Changing a nanobody against the curli assembly protein CsgC

The target is the curli assembly protein CsgC from Hyphomicrobiales: MRHAAALLVGLAAACGAGDAVAQDGGAVATPSIAIVPTEAGVQITASAVGLGVAEIEGSVEIDRTGGSGTVTTRQNRTLKLSAGQSQDIARTALSLAKGDRISIRVVLRQGGRVVGKAEVSSGEP

The starting binder is a nanobody, numbered sequentially along its chain: DVQLVESGGGSVQAGGSLRLSCAASGKTSSISAMGWFRQAPGKEREGVAAGLRGFGMLYYADSVKGRFTVSLDNAENTVYLQMNSLKPEDTALYYCAAARTLRVPVLRPSNWDYWGQGTQVTVSS

Backbone model:
């Protein structure tokens, strides 16, 4: 029974951190984060959706803190996208226990310039 | 295949409180996230607060942070919205929503699969 009641985390993340604000840069691609609960925690899929034909670098950083330690994962992938096409940057399963916090950051770059960002976290502000 | 029923709307003076409830029925095992949206006359529907089932990943619009609290009861397939320190600008039709997958931006209406009929909240000065 790993379905925890809404009591696992009492407060939303800080301003802007709890909402994905994908924004800056040109209209090249949109980052996407999808989260599904599992019995042991969550499955996270970070992806990019092309707004036209583009080659971008997608970077994903996921932090879990709590329990007896911290887990950080980082993954980069170069993606060739067409309009409306979604491709994954990373798919990660994480275990979560009561009191754990998770933070997910996605950055899309083209030629070194940031063209998209998304961030979400479960912790207190 | 998922039905959402809101309750708890009504009229209140500025500074007052209301608590909204929304119960899900049907194929509720497919729902990963529940949340609240609102629409004032002449405005687009906007996200208010939402969370992932099973774990307390909670998200709030900036305009309600510190005043509203969302909570989820997984055993009862119910999401609540406690609204304190209500202001006239909180007047709106409030909709419960559910999604098969929590997607970022969390408070974007197009990321949500199922919707209730709405319950009216009116805050008078």
């Amino acid at each position: 029974m790993r379905h925890a009641a809404a009591l696992l985390v009492g407060l939303a993340a800080a301003c802007g951190a709890g909402d994905a604000v994908a924004q800056d840069g040109g209209a090249v691609a949109t980052p996407s984060i999808a989260i599904v609960p599992t019995e042991a925690g969550v499955q996270i899929t970070a992806s990019a959706v092309g707004l036209g034909v583009a080659e971008i670098e997608g970077s994903v950083e996921i932090d879990r803190t709590g329990g007896s330690g911290t887990v950080t994962t980082r993954q980069n992938r170069t993606l060739k996208l067409s309009a409306g096409q979604s491709q994954d940057i990373a798919r990660t399963a994480l275990s979560l226990a009561k009191g754990d916090r998770i933070s997910i950051r996605v950055v899309l770059r083209q030629g070194g310039r940031v063209v998209g960002k998304a961030e979400v976290s479960s912790g207190e502000p | 295949d998922v039905q959402l029923v809101e309750s708890g709307g009504g009229s209140v003076q500025a500074g007052g409180s209301l608590r909204l409830s929304c119960a899900a029925s049907g194929k509720t095992s497919s729902i990963s996230a529940m949340g609240w949206f609102r629409q004032a006359p002449g405005k687009e529907r906007e996200g208010v607060a939402a969370g992932l089932r099973g774990f307390g990943m909670l998200y709030y619009a900036d305009s309600v942070k510190g005043r509203f609290t969302v909570s989820l009861d997984n055993a009862e397939n119910t999401v609540y919205l406690q609204m304190n320190s209500l202001k006239p600008e909180d007047t709106a039709l409030y909709y419960c929503a559910a999604a098969r997958t929590l997607r970022v931006p969390v408070l974007r209406p197009s990321n949500w699969d199922y919707w209730g009929q709405g319950t009216q909240v009116t805050v008078s000065s």

All structures and outcomes here are computed rather than measured, with each effect judged by comparing predicted interfaces.

The first trial changes the binder's phenylalanine 55, in CDR2, to histidine, and predicted affinity is higher. The phenylalanine lies against the target's Gly41 and Leu96. The histidine rests on Ala40 and Gly41 and hydrogen-bonds to the backbone of Thr38 and Gly41, where a strand runs into a loop. Exposed backbone offers polar partners that an imidazole can use and a phenyl ring cannot, which probably explains the gain. The pose also shifts, bringing the binder's Met57 to the target's Leu96 and its Tyr60 to Pro125. This variant becomes the working design.

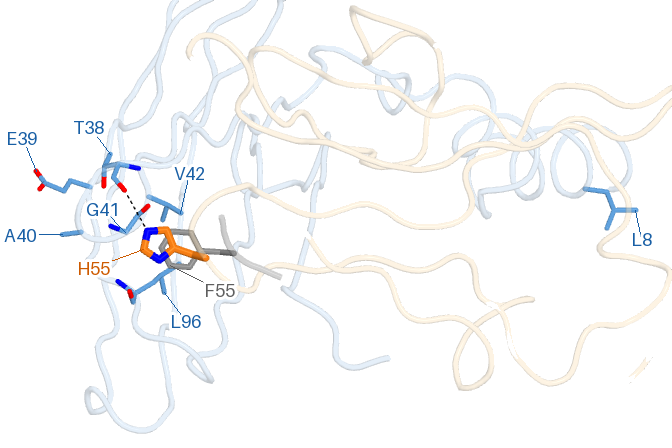
Phenylalanine 55 (gray) to histidine (orange), with target residues in blue, including Thr38, Ala40, Gly41 and Leu96. These views use one predicted model apiece and draw its polar contacts as dashes; the text counts only contacts that most of the models share.

The second trial changes serine 32 in CDR1 to asparagine and tyrosine 59 in CDR2 to proline. Predicted affinity is much lower. Asparagine keeps the serine's contact with the target's Pro37, but where tyrosine covers the target's Val120, Ser121 and Ser122, proline only grazes Ser121. The pose moves, and the binder's Met57 leaves Leu96. Losing the broad aromatic surface is the likelier cause, though the changes are not separated. Neither is kept.

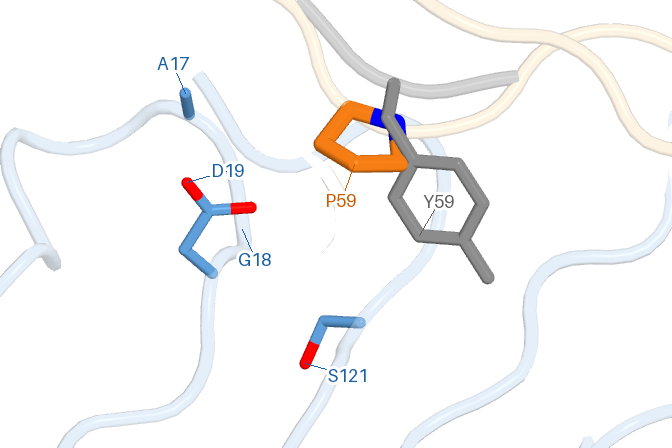
Tyrosine 59 to proline near the target's Ala17, Gly18, Asp19 and Ser121, with the old binder laid onto the new pose.

The third trial takes leucine 52 to glycine and tyrosine 59 to alanine, both in CDR2, and predicted affinity falls far below that of the working design. Leu52 normally lies against the target's Ile35 and Pro37, and Tyr59 against Val120 through Ser122. The variant cannot be placed reliably, so its contacts are unknown, but both changes remove much of the surface that meets the target's strands.

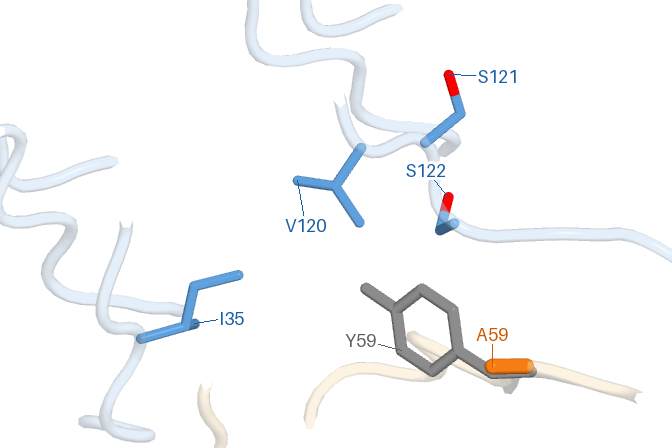
Tyrosine 59 to alanine, laid onto the earlier pose beside the target's Ile35, Val120, Ser121 and Ser122.

In the fourth trial, methionine 57 becomes leucine and leucine 58 becomes tyrosine, giving a higher predicted affinity. Leu57 meets the same target residues as the methionine: Leu96, Ile102 and Ser122. Tyr58 preserves a main-chain hydrogen bond with the target's Gly123. A less flexible leucine may suit this largely hydrophobic patch, but the unchanged contacts neither explain the gain nor show which change supplies it. Both enter the working design.

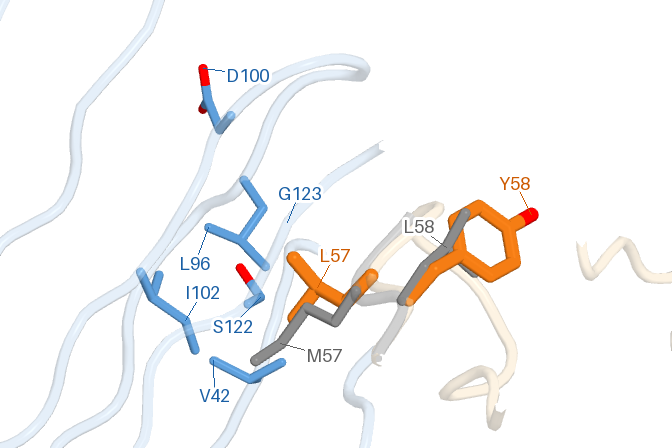
Methionine 57 to leucine and leucine 58 to tyrosine near the target's Leu96, Ile102, Ser122 and Gly123, with the old binder laid onto the new pose.

The fifth trial changes threonine 101 to isoleucine and proline 105 to lysine, both in CDR3. Predicted affinity is higher. Isoleucine takes over the threonine's contacts with the target's Ala34 and Val36, offering these nonpolar residues hydrocarbon in place of a hydroxyl. The proline lies against the target's Ala17 and Gly18, whereas lysine forms a salt bridge with Asp19 in the same loop. The binder's Arg103 also gains contact with Gly16, its Val104 reaches Ala118, and its Asn111 hydrogen-bonds to the Gly16 backbone. Either change could be responsible, and both are carried forward.

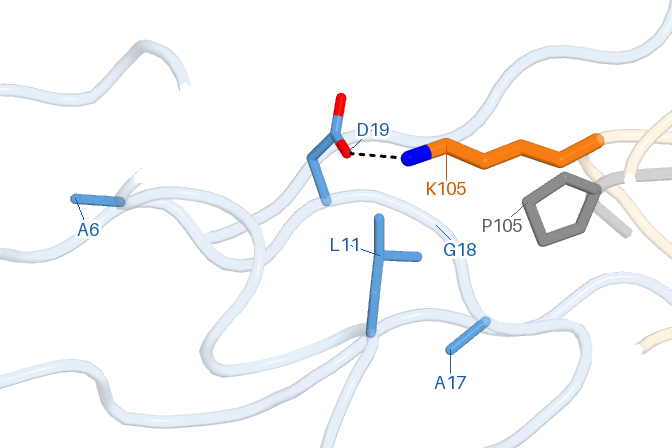
Proline 105 to lysine beside the target's Ala17, Gly18 and Asp19.

Changing arginine 108 in CDR3 to valine, the sixth trial, lowers predicted affinity. Neither side chain makes a lasting contact with the target. Yet the binder's Val104 loses the target's Ala17 and Ala118, and Asn111 loses its hydrogen bond to Gly16. The arginine may therefore act indirectly, by supporting the shape of CDR3, and it is retained.

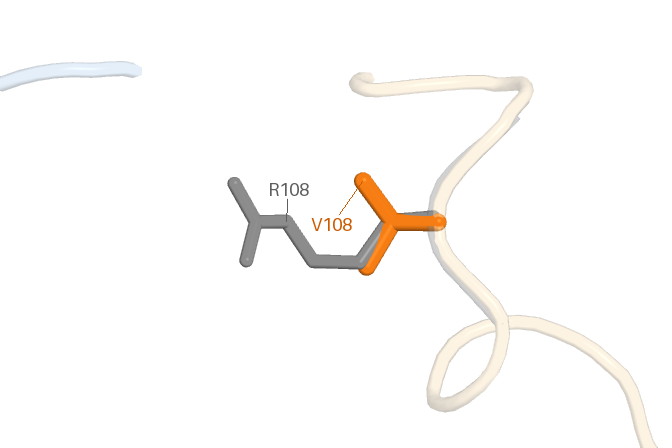
Arginine 108 to valine, with the old binder laid onto the new pose and no target residue close enough to be drawn.

The seventh trial changes tyrosine 59 to asparagine, and predicted affinity is far lower. The tyrosine's contacts with the target's Val120 through Ser122 give way to an uncertain placement of the whole binder. Because this change stands alone, it shows that position 59 matters in its own right. A short amide presumably cannot cover the end of the strand as an aromatic ring does, a shortcoming shared by proline and alanine.

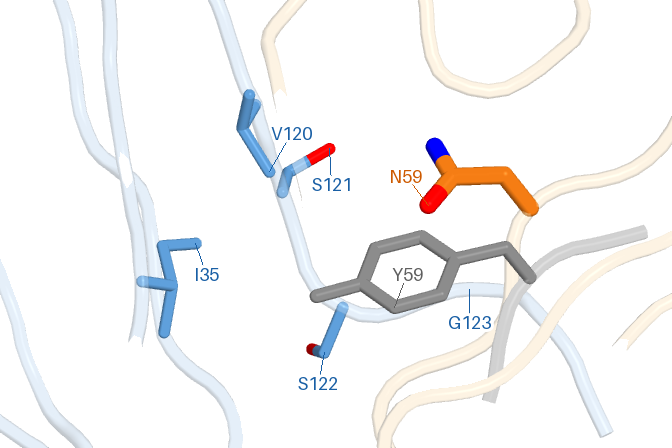
Tyrosine 59 to asparagine near the target's Ile35, Val120, Ser121 and Ser122.

The eighth trial combines arginine 53 to glycine in CDR2 with arginine 103 to lysine in CDR3. The pair has a much lower predicted affinity. In the working design, Arg53 only brushes the target's Pro37, and Arg103 lies against Gly16. No dependable complex emerges for the variant, and these modest contacts do not explain so large a loss. Glycine may loosen CDR2, or lysine may keep the charge while lacking a useful guanidinium shape.

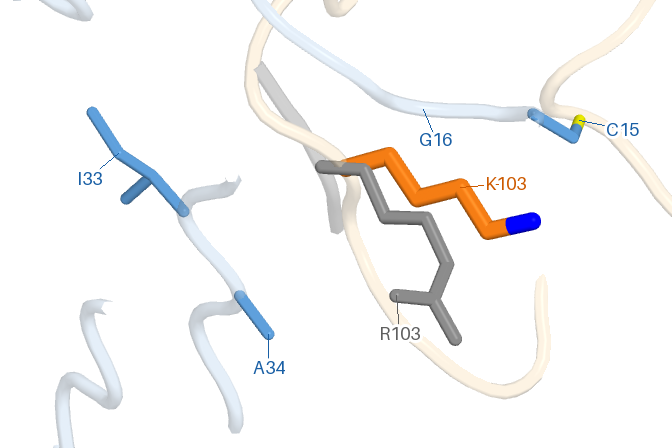
Arginine 103 to lysine, laid onto the earlier pose beside the target's Cys15, Gly16, Ile33 and Ala34.

In the ninth trial, histidine 55 becomes glutamate and valine 104 becomes leucine. Predicted affinity drops steeply, and the binding mode is unresolved. In the working design, His55 hydrogen-bonds to the backbone of the target's Thr38, Glu39 and Gly41. Val104 pairs its main chain with the target's Ile33 and sits among Ala17, Ile33, Ala118 and Val120. A charged glutamate cannot donate hydrogen bonds and would lie near the acidic Glu39, while leucine may fit poorly in the valine's space. Either could account for the loss.

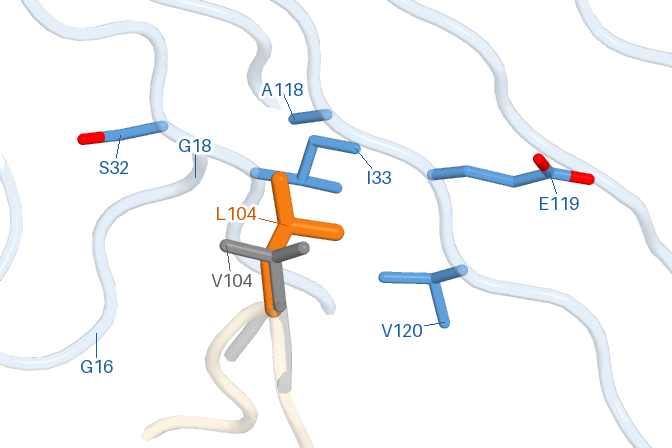
Valine 104 to leucine, laid onto the earlier pose among the target's Ile33, Ala118 and Val120.

The tenth trial changes leucine 57 to phenylalanine, for a far lower predicted affinity. The ring keeps the leucine's contacts with the target's Ile102 and Ser122, but gives up Leu96 and reaches Ile35 and Val120 instead. Meanwhile the binder's Tyr59 loses Ser121 and Ser122, and its Arg103 loses Gly16. A site that accepts methionine and leucine seems to take a rigid ring only by displacing other contacts, so Leu57 stays.

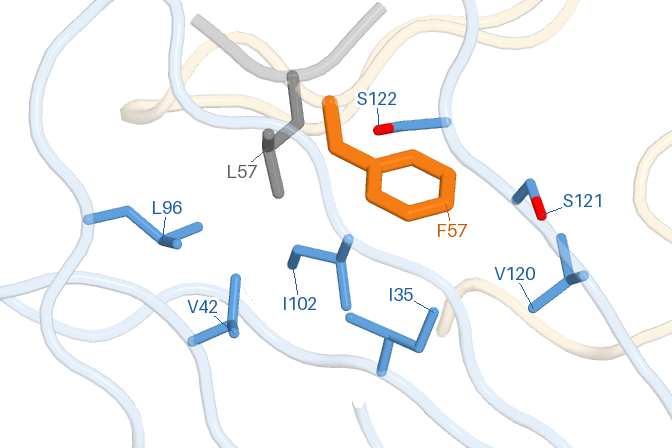
Leucine 57 to phenylalanine among the target's Ile35, Leu96, Ile102, Val120 and Ser122.

The eleventh trial takes histidine 55 to glutamine and valine 104 to methionine. Predicted affinity is much lower, with no trustworthy structure from which to read new contacts. Glutamine can donate hydrogen bonds, but may not present them to the target's Thr38 to Gly41 backbone as the ring does. Methionine, like leucine, is longer than valine and lacks the β-branching that favors strand pairing, here with the target's Ile33. The two effects cannot be told apart.

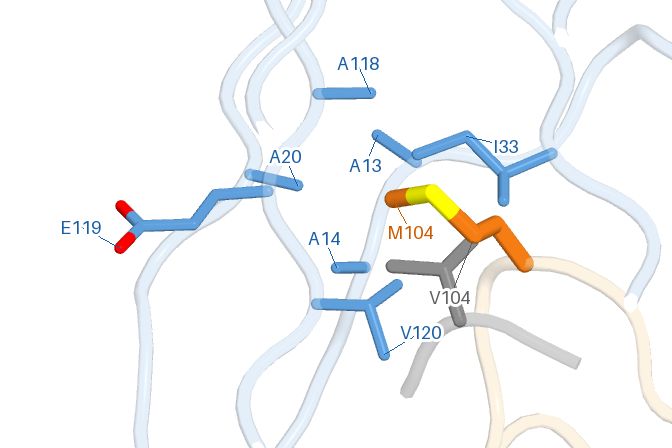
Valine 104 to methionine near the target's Ile33, Ala118 and Val120.

The twelfth trial changes leucine 102 to phenylalanine and serine 110 to glycine, both in CDR3, and predicted affinity is lower by a wide margin. The binder's Leu102 meets the target's Ile35 through both side-chain contact and a main-chain hydrogen bond, while Ser110 only skims Cys15. The variant's position on the target is uncertain. A bulkier ring could disturb the backbone pairing, or glycine could make the loop too mobile.

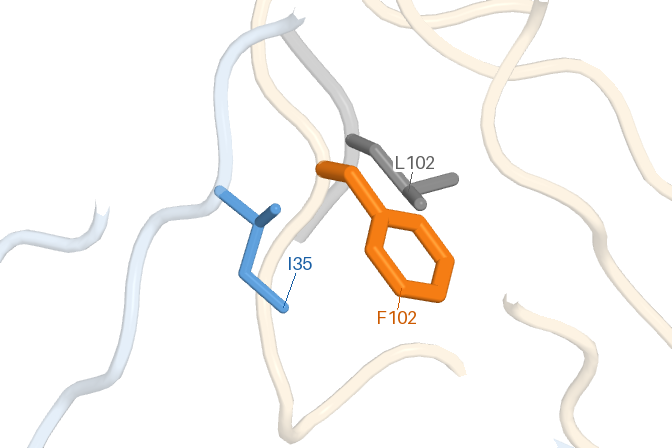
Leucine 102 to phenylalanine beside the target's Ile35.

In the thirteenth trial, valine 106 in CDR3 becomes leucine. Predicted affinity is far lower, and the model settles on no convincing complex. The valine makes only marginal contact with the target's Val120, which does not account for the result. One possibility is that its compact, β-branched shape helps set the course of the loop next to Val104 and Lys105.

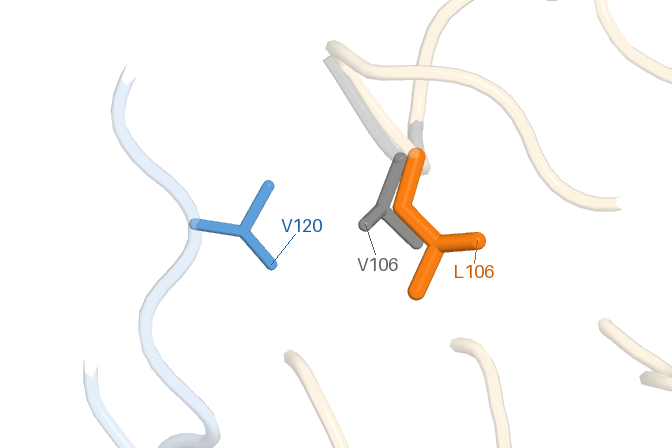
Valine 106 to leucine, laid onto the earlier pose near the target's Val120.

The fourteenth trial pairs histidine 55 to serine with tyrosine 59 to valine, and predicted affinity falls sharply. The new contacts cannot be established. Serine is probably too short to span the target backbone from Thr38 to Gly41, and valine too small to cover Val120 through Ser122. Since replacing Tyr59 alone can cause a large loss, this trial says little about serine itself.

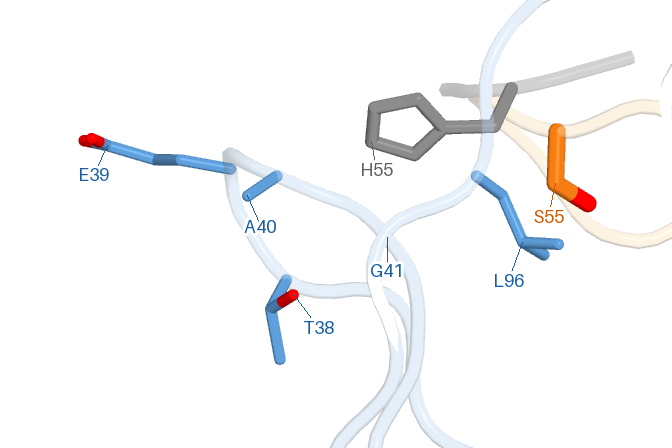
Histidine 55 to serine beside the target's Thr38, Glu39, Ala40, Gly41 and Leu96.

With the binder's serine 32 changed to phenylalanine and arginine 103 to methionine, the fifteenth trial yields a much lower predicted affinity. The original residues touch the target's Pro37 and Gly16, respectively, and their replacements cannot be located with confidence. Phenylalanine may crowd the proline, while methionine removes the guanidinium group, as lysine did. Neither change is tested alone.

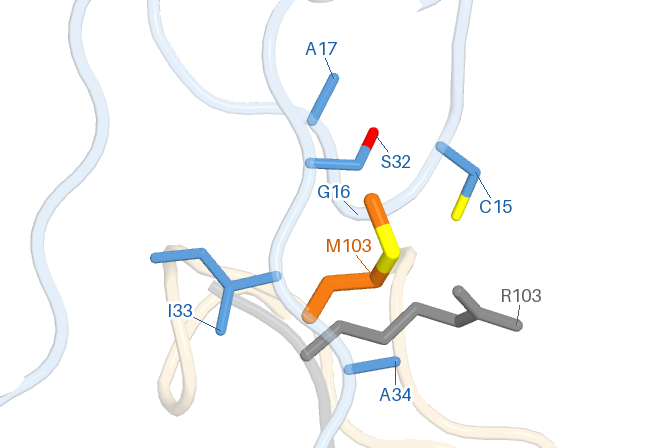
Arginine 103 to methionine, laid onto the earlier pose near the target's Cys15, Gly16, Ile33 and Ala34.

The sixteenth trial changes leucine 52 to serine. Predicted affinity is far lower, and the binder has no well-defined placement. Leucine supplies a nonpolar partner for the target's Ile35 and Pro37, which a small hydroxyl side chain is unlikely to replace. This single change agrees with the earlier variant carrying glycine and suggests that position 52 needs hydrophobic bulk.

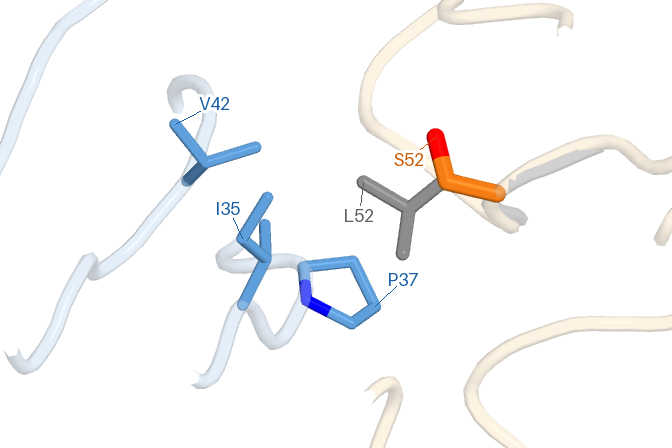
Leucine 52 to serine, laid onto the earlier pose beside the target's Ile35, Pro37 and Val42.

The seventeenth trial changes valine 106 to tyrosine, and predicted affinity is much lower. The valine's light touch on the target's Val120 is again a poor guide, and the variant gives no reliable arrangement to inspect. Both leucine and tyrosine are larger than valine and unbranched at the β carbon, so limited room or a loop-shaping role would fit both results.

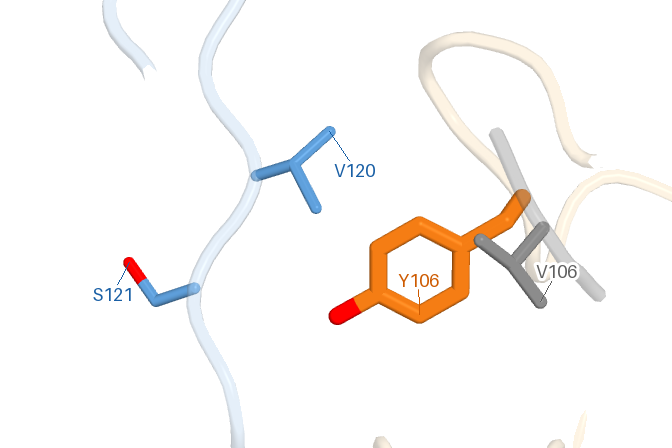
Valine 106 to tyrosine near the target's Val120 and Ser121.

The best design overall is the working design from the fifth trial, carrying His55, Leu57, Tyr58, Ile101 and Lys105. Its interface is modelled with confidence, and its predicted affinity is far higher than that of the starting nanobody.

Its sequence is: DVQLVESGGGSVQAGGSLRLSCAASGKTSSISAMGWFRQAPGKEREGVAAGLRGHGLYYYADSVKGRFTVSLDNAENTVYLQMNSLKPEDTALYYCAAARILRVKVLRPSNWDYWGQGTQVTVSS

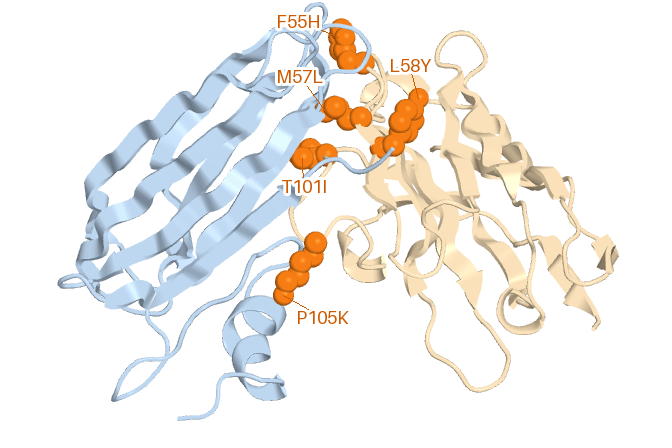
The final complex, with the target in pale blue, the binder in pale orange and the side chains that differ from the start as orange spheres.

Against this target, the predictions favor a binder that covers the strands with well-sized hydrophobic side chains and meets the neighboring loops with polar ones. In CDR2, that means leucine at 52 against the target's Ile35 and Pro37, an aliphatic side chain at 57 against its Leu96 and Ile102, and tyrosine at 59 across Val120 through Ser122. Histidine at 55 serves the target backbone from Thr38 to Gly41, and Tyr58 bonds through its main chain to Gly123.

In CDR3, the favored arrangement pairs the main chains of the binder's Leu102 and Val104 with the target's Ile35 and Ile33. It places isoleucine at 101 over Ala34 and Val36 and lysine at 105 beside Asp19, although these two are supported only as a pair. The predictions most clearly disfavor a small polar residue at 52 or 59, phenylalanine at 57, a larger side chain at 106 and valine in place of Arg108, even though the last two positions make little or no direct contact. Replacements at binder positions 32, 53, 102, 103, 104 and 110, and of His55, fare poorly only in combinations, so their individual costs remain uncertain.